The target is a helix-turn-helix DNA binding domain protein from unclassified Caudoviricetes.

Target sequence: MDQPVTPVVSAAFDNPEEGTTATVDRLVMAASYWKISDSALRTLIYLTALACSSDKVISMTVPTADLDELERRGLARRDASRSDRVVLL

Starting antibody Fv, numbered sequentially along each chain: VH: EVQLVQSGAEVKKPGSSVKVSCKASGGLSSYAILNWVRQAPGQGLEWMGGIFLRYGMTNYAQKFQGRVTITADESTSTAYMELSSLRSEDTAVYFCARVKLDYDDDEYIWGQGTMVTVSS VL: QSVLTQPPSASGTPGLRVTISCSGSSSNVGVPTSNWYQHLPGTAPKLLIHSNDKRASGVPDRFSGSKSGTSASLAISGLQSEDEADYYCAALRARYFAWVFGGGTKLTVL

All structures and binding effects described here are computed rather than measured.

If the binder takes on light-chain A94S, its predicted engagement with the target is preserved. In CDR-L3, Ala94 rests against target Trp34 and Leu75. Serine keeps Trp34 but trades Leu75 for a hydrogen bond to the target Leu89 backbone, apparently an even exchange. The starting design remains the baseline.

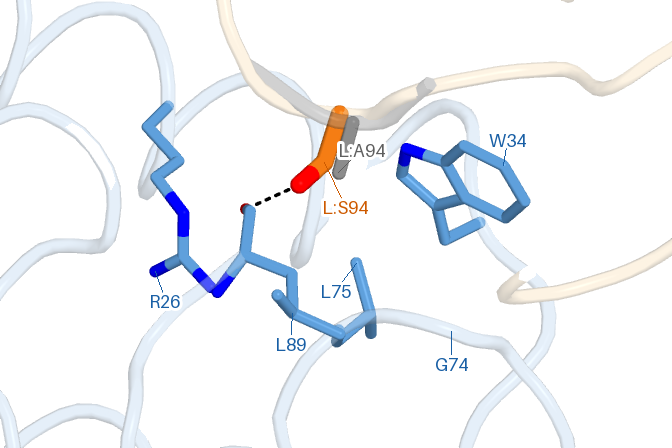
Light-chain A94S, with the old side chain gray, the new one orange, and target residues including Trp34, Leu75 and Leu89 blue. These views use one predicted model apiece and draw its polar contacts as dashes; the text counts only contacts that most of the models share.

The heavy-chain Y103L variant is expected to bind on par with the baseline and is not retained. Tyr103 in CDR-H3 lies against target Lys35 and Ile36, whereas the smaller leucine reaches only Lys35. The aromatic ring therefore seems dispensable in this background.

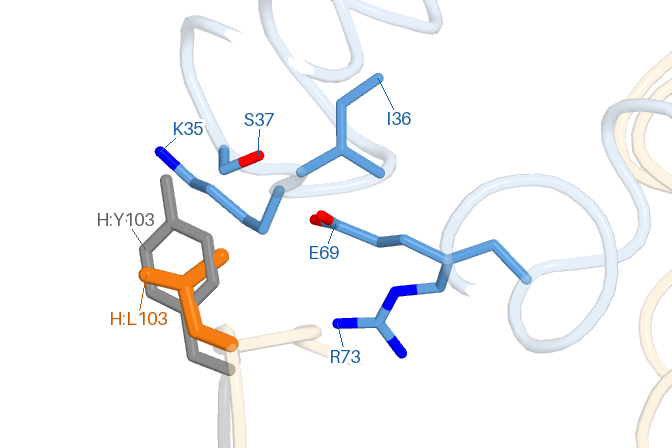
Heavy-chain Y103L beside target Lys35, Ile36 and Ser37.

Following light-chain V29W, R93Y, A94E and R95D, the binder is predicted to bind far more weakly, and the set is discarded. Of these CDR-L1 and CDR-L3 positions, only Ala94 makes substantial contact beforehand. The variant cannot be placed reliably. A carboxylate beside target Trp34 and Leu75 may be unfavorable, but no substitution can be singled out.

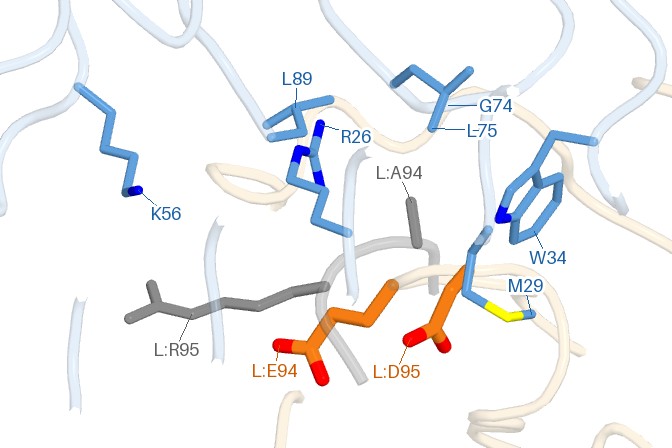
Light-chain R95D and A94E laid onto the earlier design's pose, near target Arg26, Trp34 and Leu75.

With heavy-chain Y31F and light-chain K54S, modelled binding stays put. Removing the hydroxyl in CDR-H1 loosens contact with target Ser32, while serine in CDR-L2 removes a positive charge near target Arg72. These effects may be minor or may cancel, and neither substitution is kept.

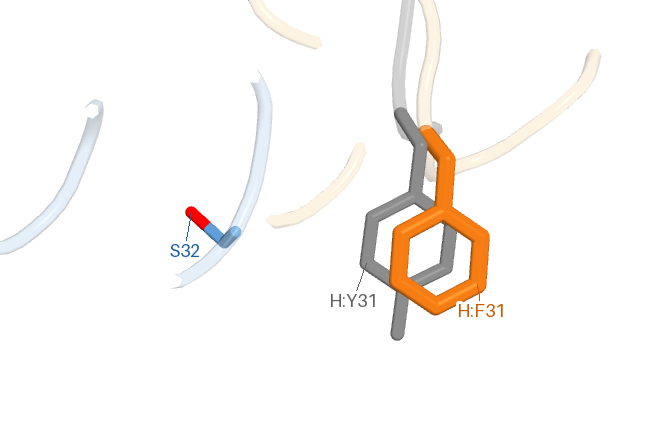
Heavy-chain Y31F beside target Ser32.

Computed binding strength for the heavy-chain L101I variant is level with the baseline. Leu101 in CDR-H3 contacts target Tyr33, Trp34 and Arg73, and isoleucine keeps only the aromatic partners. Heavy-chain Val99 gains a backbone hydrogen bond to Tyr33 as heavy-chain Asp102 loses its own to Arg73, plausibly offsetting the gain. Leucine stays.

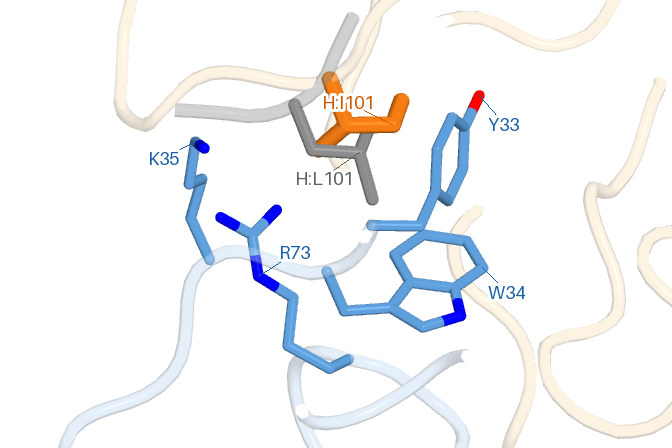
Heavy-chain L101I among target Tyr33, Trp34 and Arg73.

When heavy-chain M57K and L101P enter the binder, predicted affinity rises, and this variant becomes the baseline. In CDR-H2, Lys57 replaces methionine's packing against target Asp25 and Met29 with a salt bridge to Asp25. Pro101 keeps target Tyr33 and Trp34 and exchanges Arg73 for Lys35. Backbone hydrogen bonds also form from heavy-chain Val99 to Tyr33 and from light-chain Ala94 to Trp34. Charge pairing and a stiffer CDR-H3 could both contribute.

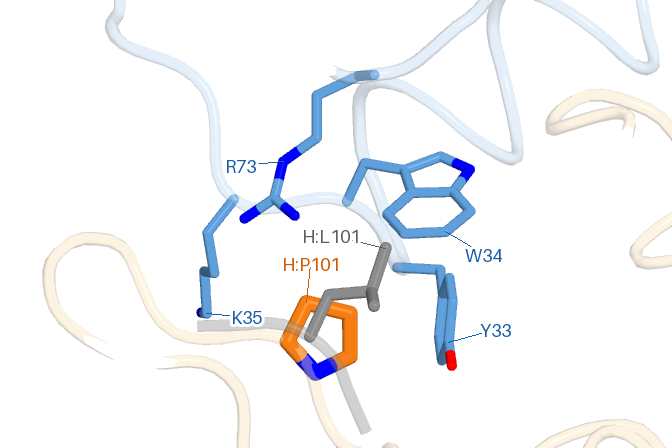
Heavy-chain L101P among target Tyr33, Trp34 and Lys35.

If the binder acquires heavy-chain D106E and light-chain N52L, its engagement is expected to be severely impaired, so both are rejected. Asp106 in CDR-H3 forms a salt bridge with target Arg73, and Asn52 in CDR-L2 grazes target Glu71 and Arg72. A longer acid might misalign the bridge, and leucine may suit the charged surface poorly, but no dependable structure is available to distinguish these explanations.

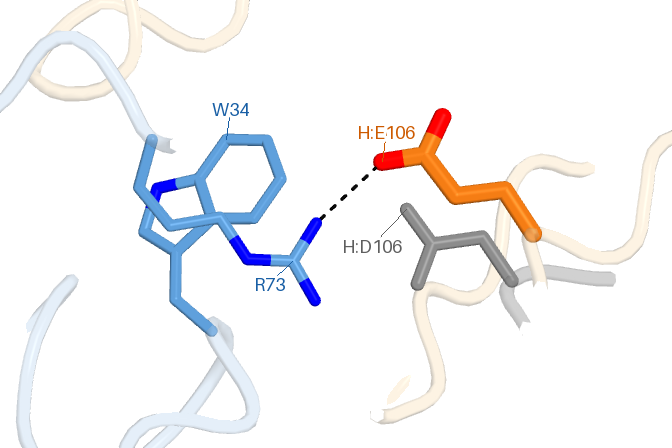
Heavy-chain D106E near target Trp34 and Arg73.

The variant with heavy-chain K57R and light-chain A94F is predicted to bind much more weakly than the baseline and is dropped. Its binding geometry is uncertain. Phenylalanine may overfill the space alanine occupies against target Trp34, Gly74 and Leu75, although arginine could also disturb the salt bridge to target Asp25.

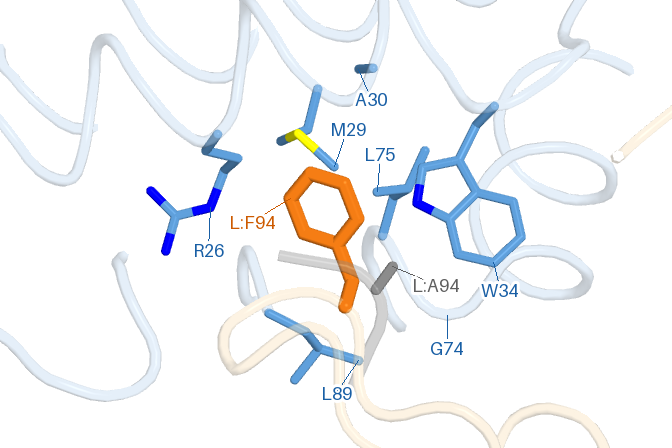
Light-chain A94F near target Trp34, Gly74 and Leu75.

Following heavy-chain Y31D, the binder is modelled to bind more strongly, and the substitution is carried forward. Tyr31 by now only skims target Ser32 and Tyr33, and aspartate merely brushes Tyr33. These contacts do not explain the gain, though longer-range attraction to target Lys35 is conceivable.

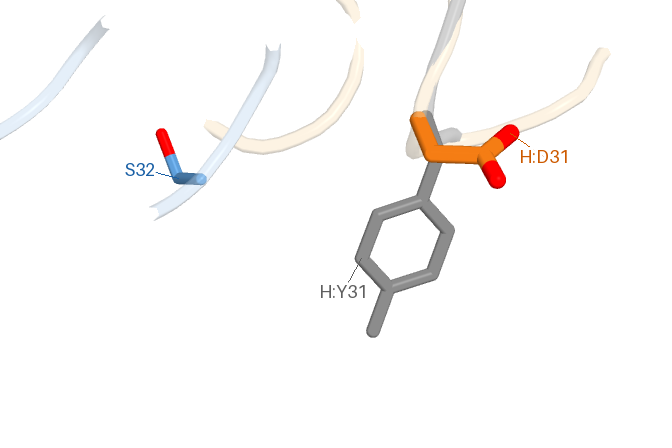
Heavy-chain Y31D beside target Ser32.

With heavy-chain Y55F and K100R plus light-chain V31S and L92E, predicted binding goes up, and all four join the baseline. Phe55 in CDR-H2 keeps target Ser32 and adds nonpolar contact with Val28, while Arg100 in CDR-H3 gives up lysine's marginal contact with target Tyr33. On the light chain, Ser31 in CDR-L1 hydrogen-bonds to target Asp14, which a valine side chain cannot do, although Arg95 loses its salt bridge there. Glu92 in CDR-L3 meets target Trp34 more fully than leucine does. The individual contributions are unresolved.

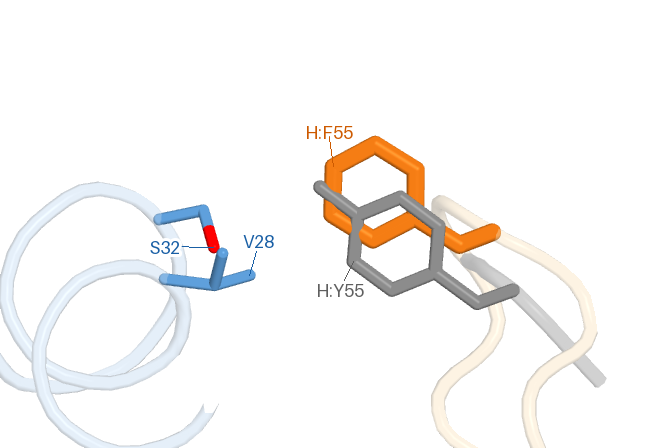
Heavy-chain Y55F beside target Val28 and Ser32.

Predicted binding strength for the light-chain S51D variant is lower than for the baseline, so serine stays. Ser51 in CDR-L2 lies at the edge of target Arg72 and Arg73, and aspartate forms a salt bridge with Arg73. However, light-chain Ser31 loses its hydrogen bond to target Asp14. Because Arg73 already pairs with heavy-chain Asp106, another acid may not repay the cost of shedding its water.

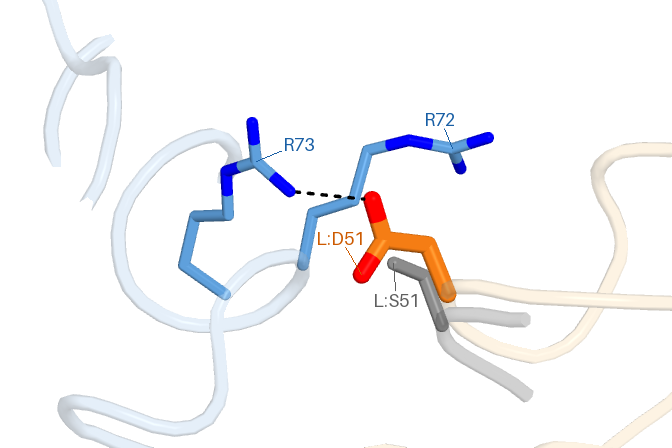
Light-chain S51D beside target Arg72 and Arg73.

When light-chain T33L and S34V are introduced into CDR-L1, computed affinity holds, and the baseline is unchanged. Leu33 turns threonine's glancing contact into packing against target Trp34, Arg73 and Gly74, while light-chain position 34 stays off the interface. Heavy-chain Asp31 gains a salt bridge to target Lys35, but the hydrogen bond to target Asp14 disappears. The added contact brings no evident net benefit.

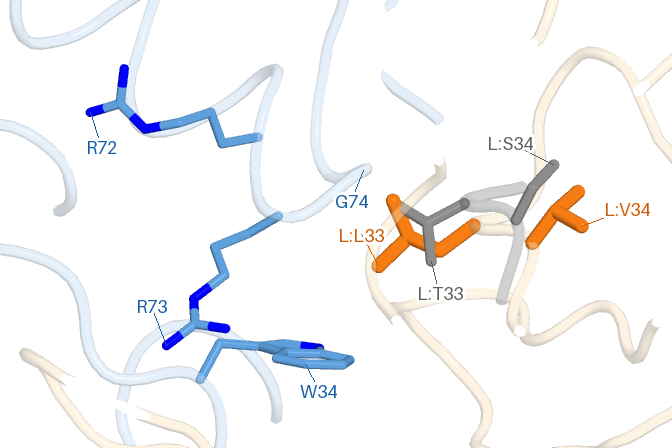
Light-chain T33L and S34V near target Trp34, Arg73 and Gly74.

If the binder takes on heavy-chain I33P, D102Q and Y103I with light-chain S51R, its predicted engagement is greatly impaired, and none is kept. In the baseline, these heavy-chain residues respectively touch target Tyr33, make a backbone hydrogen bond to Arg73, and cover Lys35 and Ile36. The variant has no well-defined placement. Proline could distort CDR-H1, and the new arginine could repel target Arg72 and Arg73.

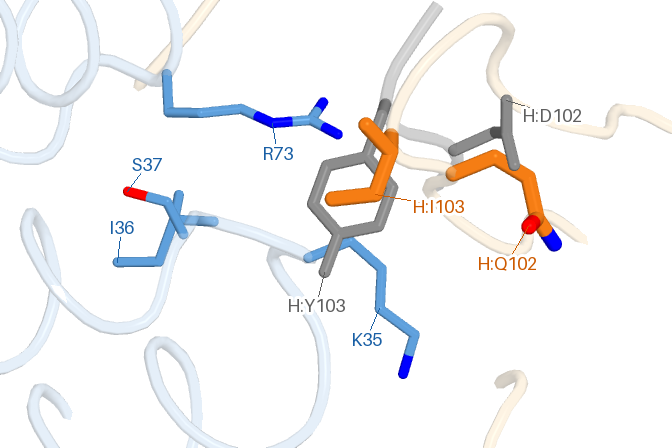
Heavy-chain Y103I and D102Q near target Lys35, Ile36 and Arg73.

The heavy-chain P101L variant, a reversion, is expected to show far weaker binding than the baseline, so proline is retained. Leucine keeps target Tyr33 and Trp34, adds Lys35 and Arg73, and makes a backbone hydrogen bond to Lys35. Elsewhere, hydrogen bonds from heavy-chain Val99 to Tyr33 and from light-chain Ser31 to target Asp14 are lost. This isolates the value of proline in the current background and suggests that loop shape matters more than the extent of local contact.

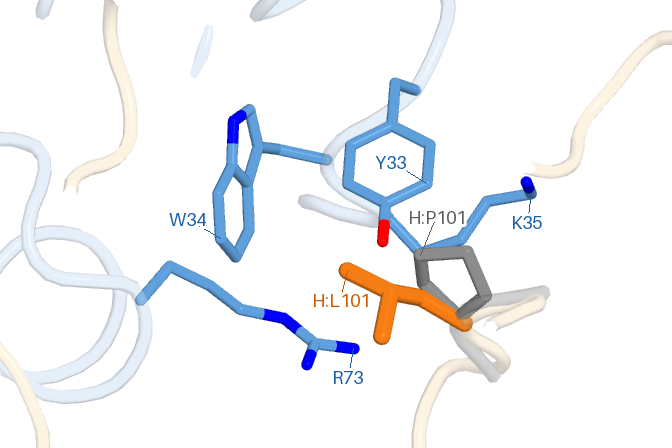
Heavy-chain P101L among target Tyr33, Trp34, Lys35 and Arg73.

Following heavy-chain P101V, the binder is predicted to bind more weakly, and proline again stays. Valine preserves contact with target Tyr33 and Trp34 and adds a backbone hydrogen bond to Lys35. Heavy-chain Asp31 pairs with that lysine, but heavy-chain Arg100 brings a like charge near it, and heavy-chain Tyr103 leaves target Ile36. The hydrogen bond from heavy-chain Val99 survives, so proline's advantage probably reflects broader backbone restraint.

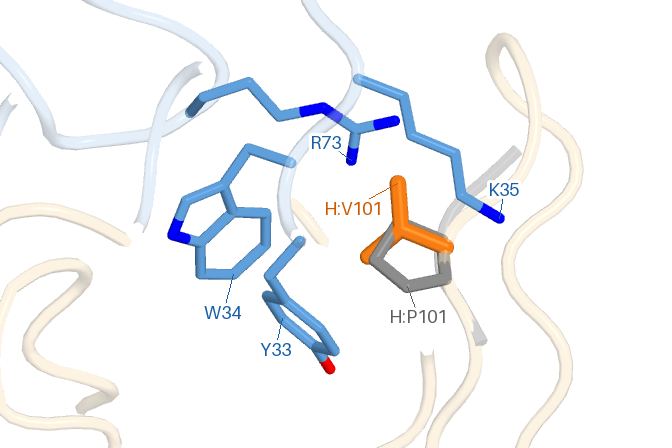
Heavy-chain P101V among target Tyr33, Trp34 and Lys35.

With heavy-chain F52A, modelled binding goes down, and the variant is set aside. Phe52 in CDR-H2 spans target Met29, Ser32 and Tyr33, whereas alanine reaches only Tyr33, and neighboring heavy-chain Phe55 also loses Ser32. New backbone hydrogen bonds from heavy-chain Leu53 and Arg54 to Tyr33 apparently cannot replace a broad ring lying on this helix.

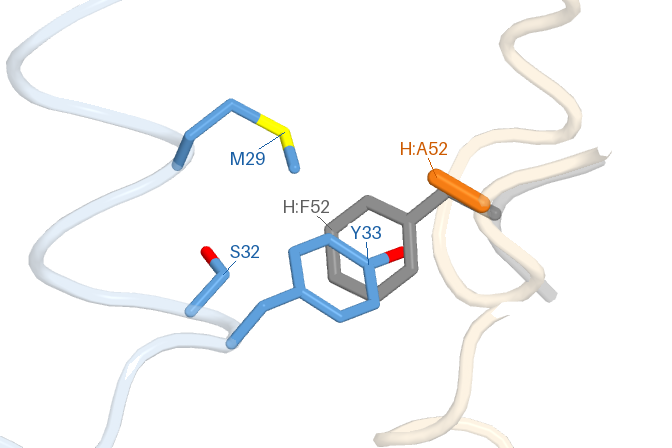
Heavy-chain F52A beside target Met29, Ser32 and Tyr33.

Computed binding strength for the heavy-chain V99I variant is lower than for the baseline, and valine is kept. Either residue at this CDR-H3 position makes the backbone hydrogen bond to target Tyr33, so the contacts leave the decline unexplained. The extra bulk may perturb packing within the antibody.

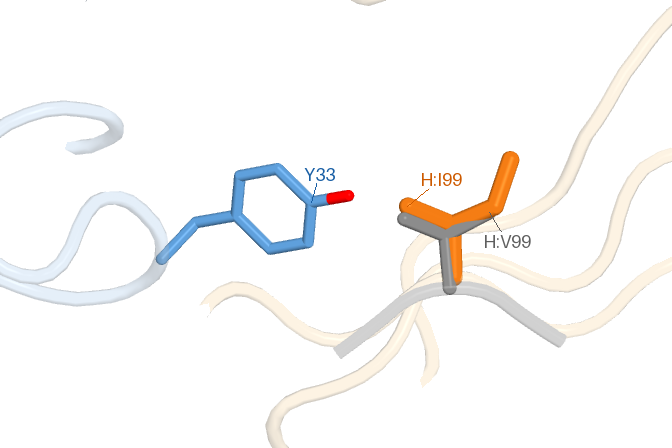
Heavy-chain V99I beside target Tyr33.

The best design overall carries heavy-chain Y31D, Y55F, M57K, K100R and L101P with light-chain V31S and L92E. Its predicted binding is far stronger than that of the starting design, with moderate confidence in the modelled interface.

Final sequence: VH: EVQLVQSGAEVKKPGSSVKVSCKASGGLSSDAILNWVRQAPGQGLEWMGGIFLRFGKTNYAQKFQGRVTITADESTSTAYMELSSLRSEDTAVYFCARVRPDYDDDEYIWGQGTMVTVSS VL: QSVLTQPPSASGTPGLRVTISCSGSSSNVGSPTSNWYQHLPGTAPKLLIHSNDKRASGVPDRFSGSKSGTSASLAISGLQSEDEADYYCAAERARYFAWVFGGGTKLTVL

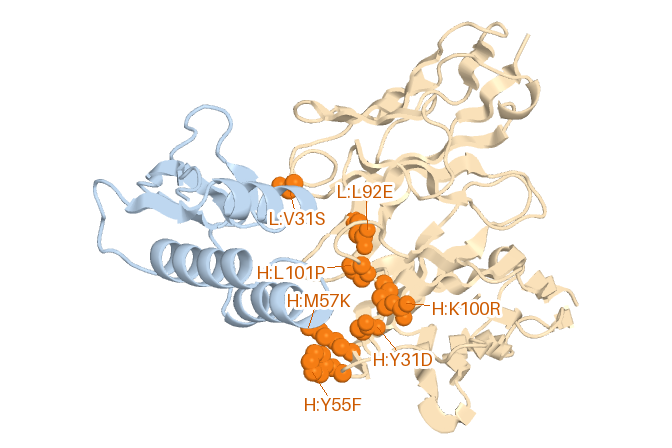
The final complex, with the target pale blue, the binder pale orange, and side chains that differ from the start as orange spheres.

The predictions favor a binder that surrounds target Tyr33 and Trp34 and covers the adjoining helix. The clearest preferences are on the heavy chain: proline over leucine or valine at 101, a large ring at 52, valine over isoleucine at 99, and aspartate over tyrosine at the peripheral position 31. Heavy-chain Lys57 and Asp106 supply opposite charges for target Asp25 and Arg73, heavy-chain Phe55 covers target Val28, and light-chain Ser31 and Glu92 meet target Asp14 and Trp34, although none of these is tested alone. Small side chains appear to suit light-chain position 94.

The predictions disfavor an added acid at light-chain position 51. Less certainly, since the evidence comes from combined substitutions, they also disfavor arginine there, bulk or charge at light-chain position 94, and a longer acid at heavy-chain position 106. Preserving the shape of CDR-H3 and the aromatic packing on the helix appears more valuable than simply adding contacts.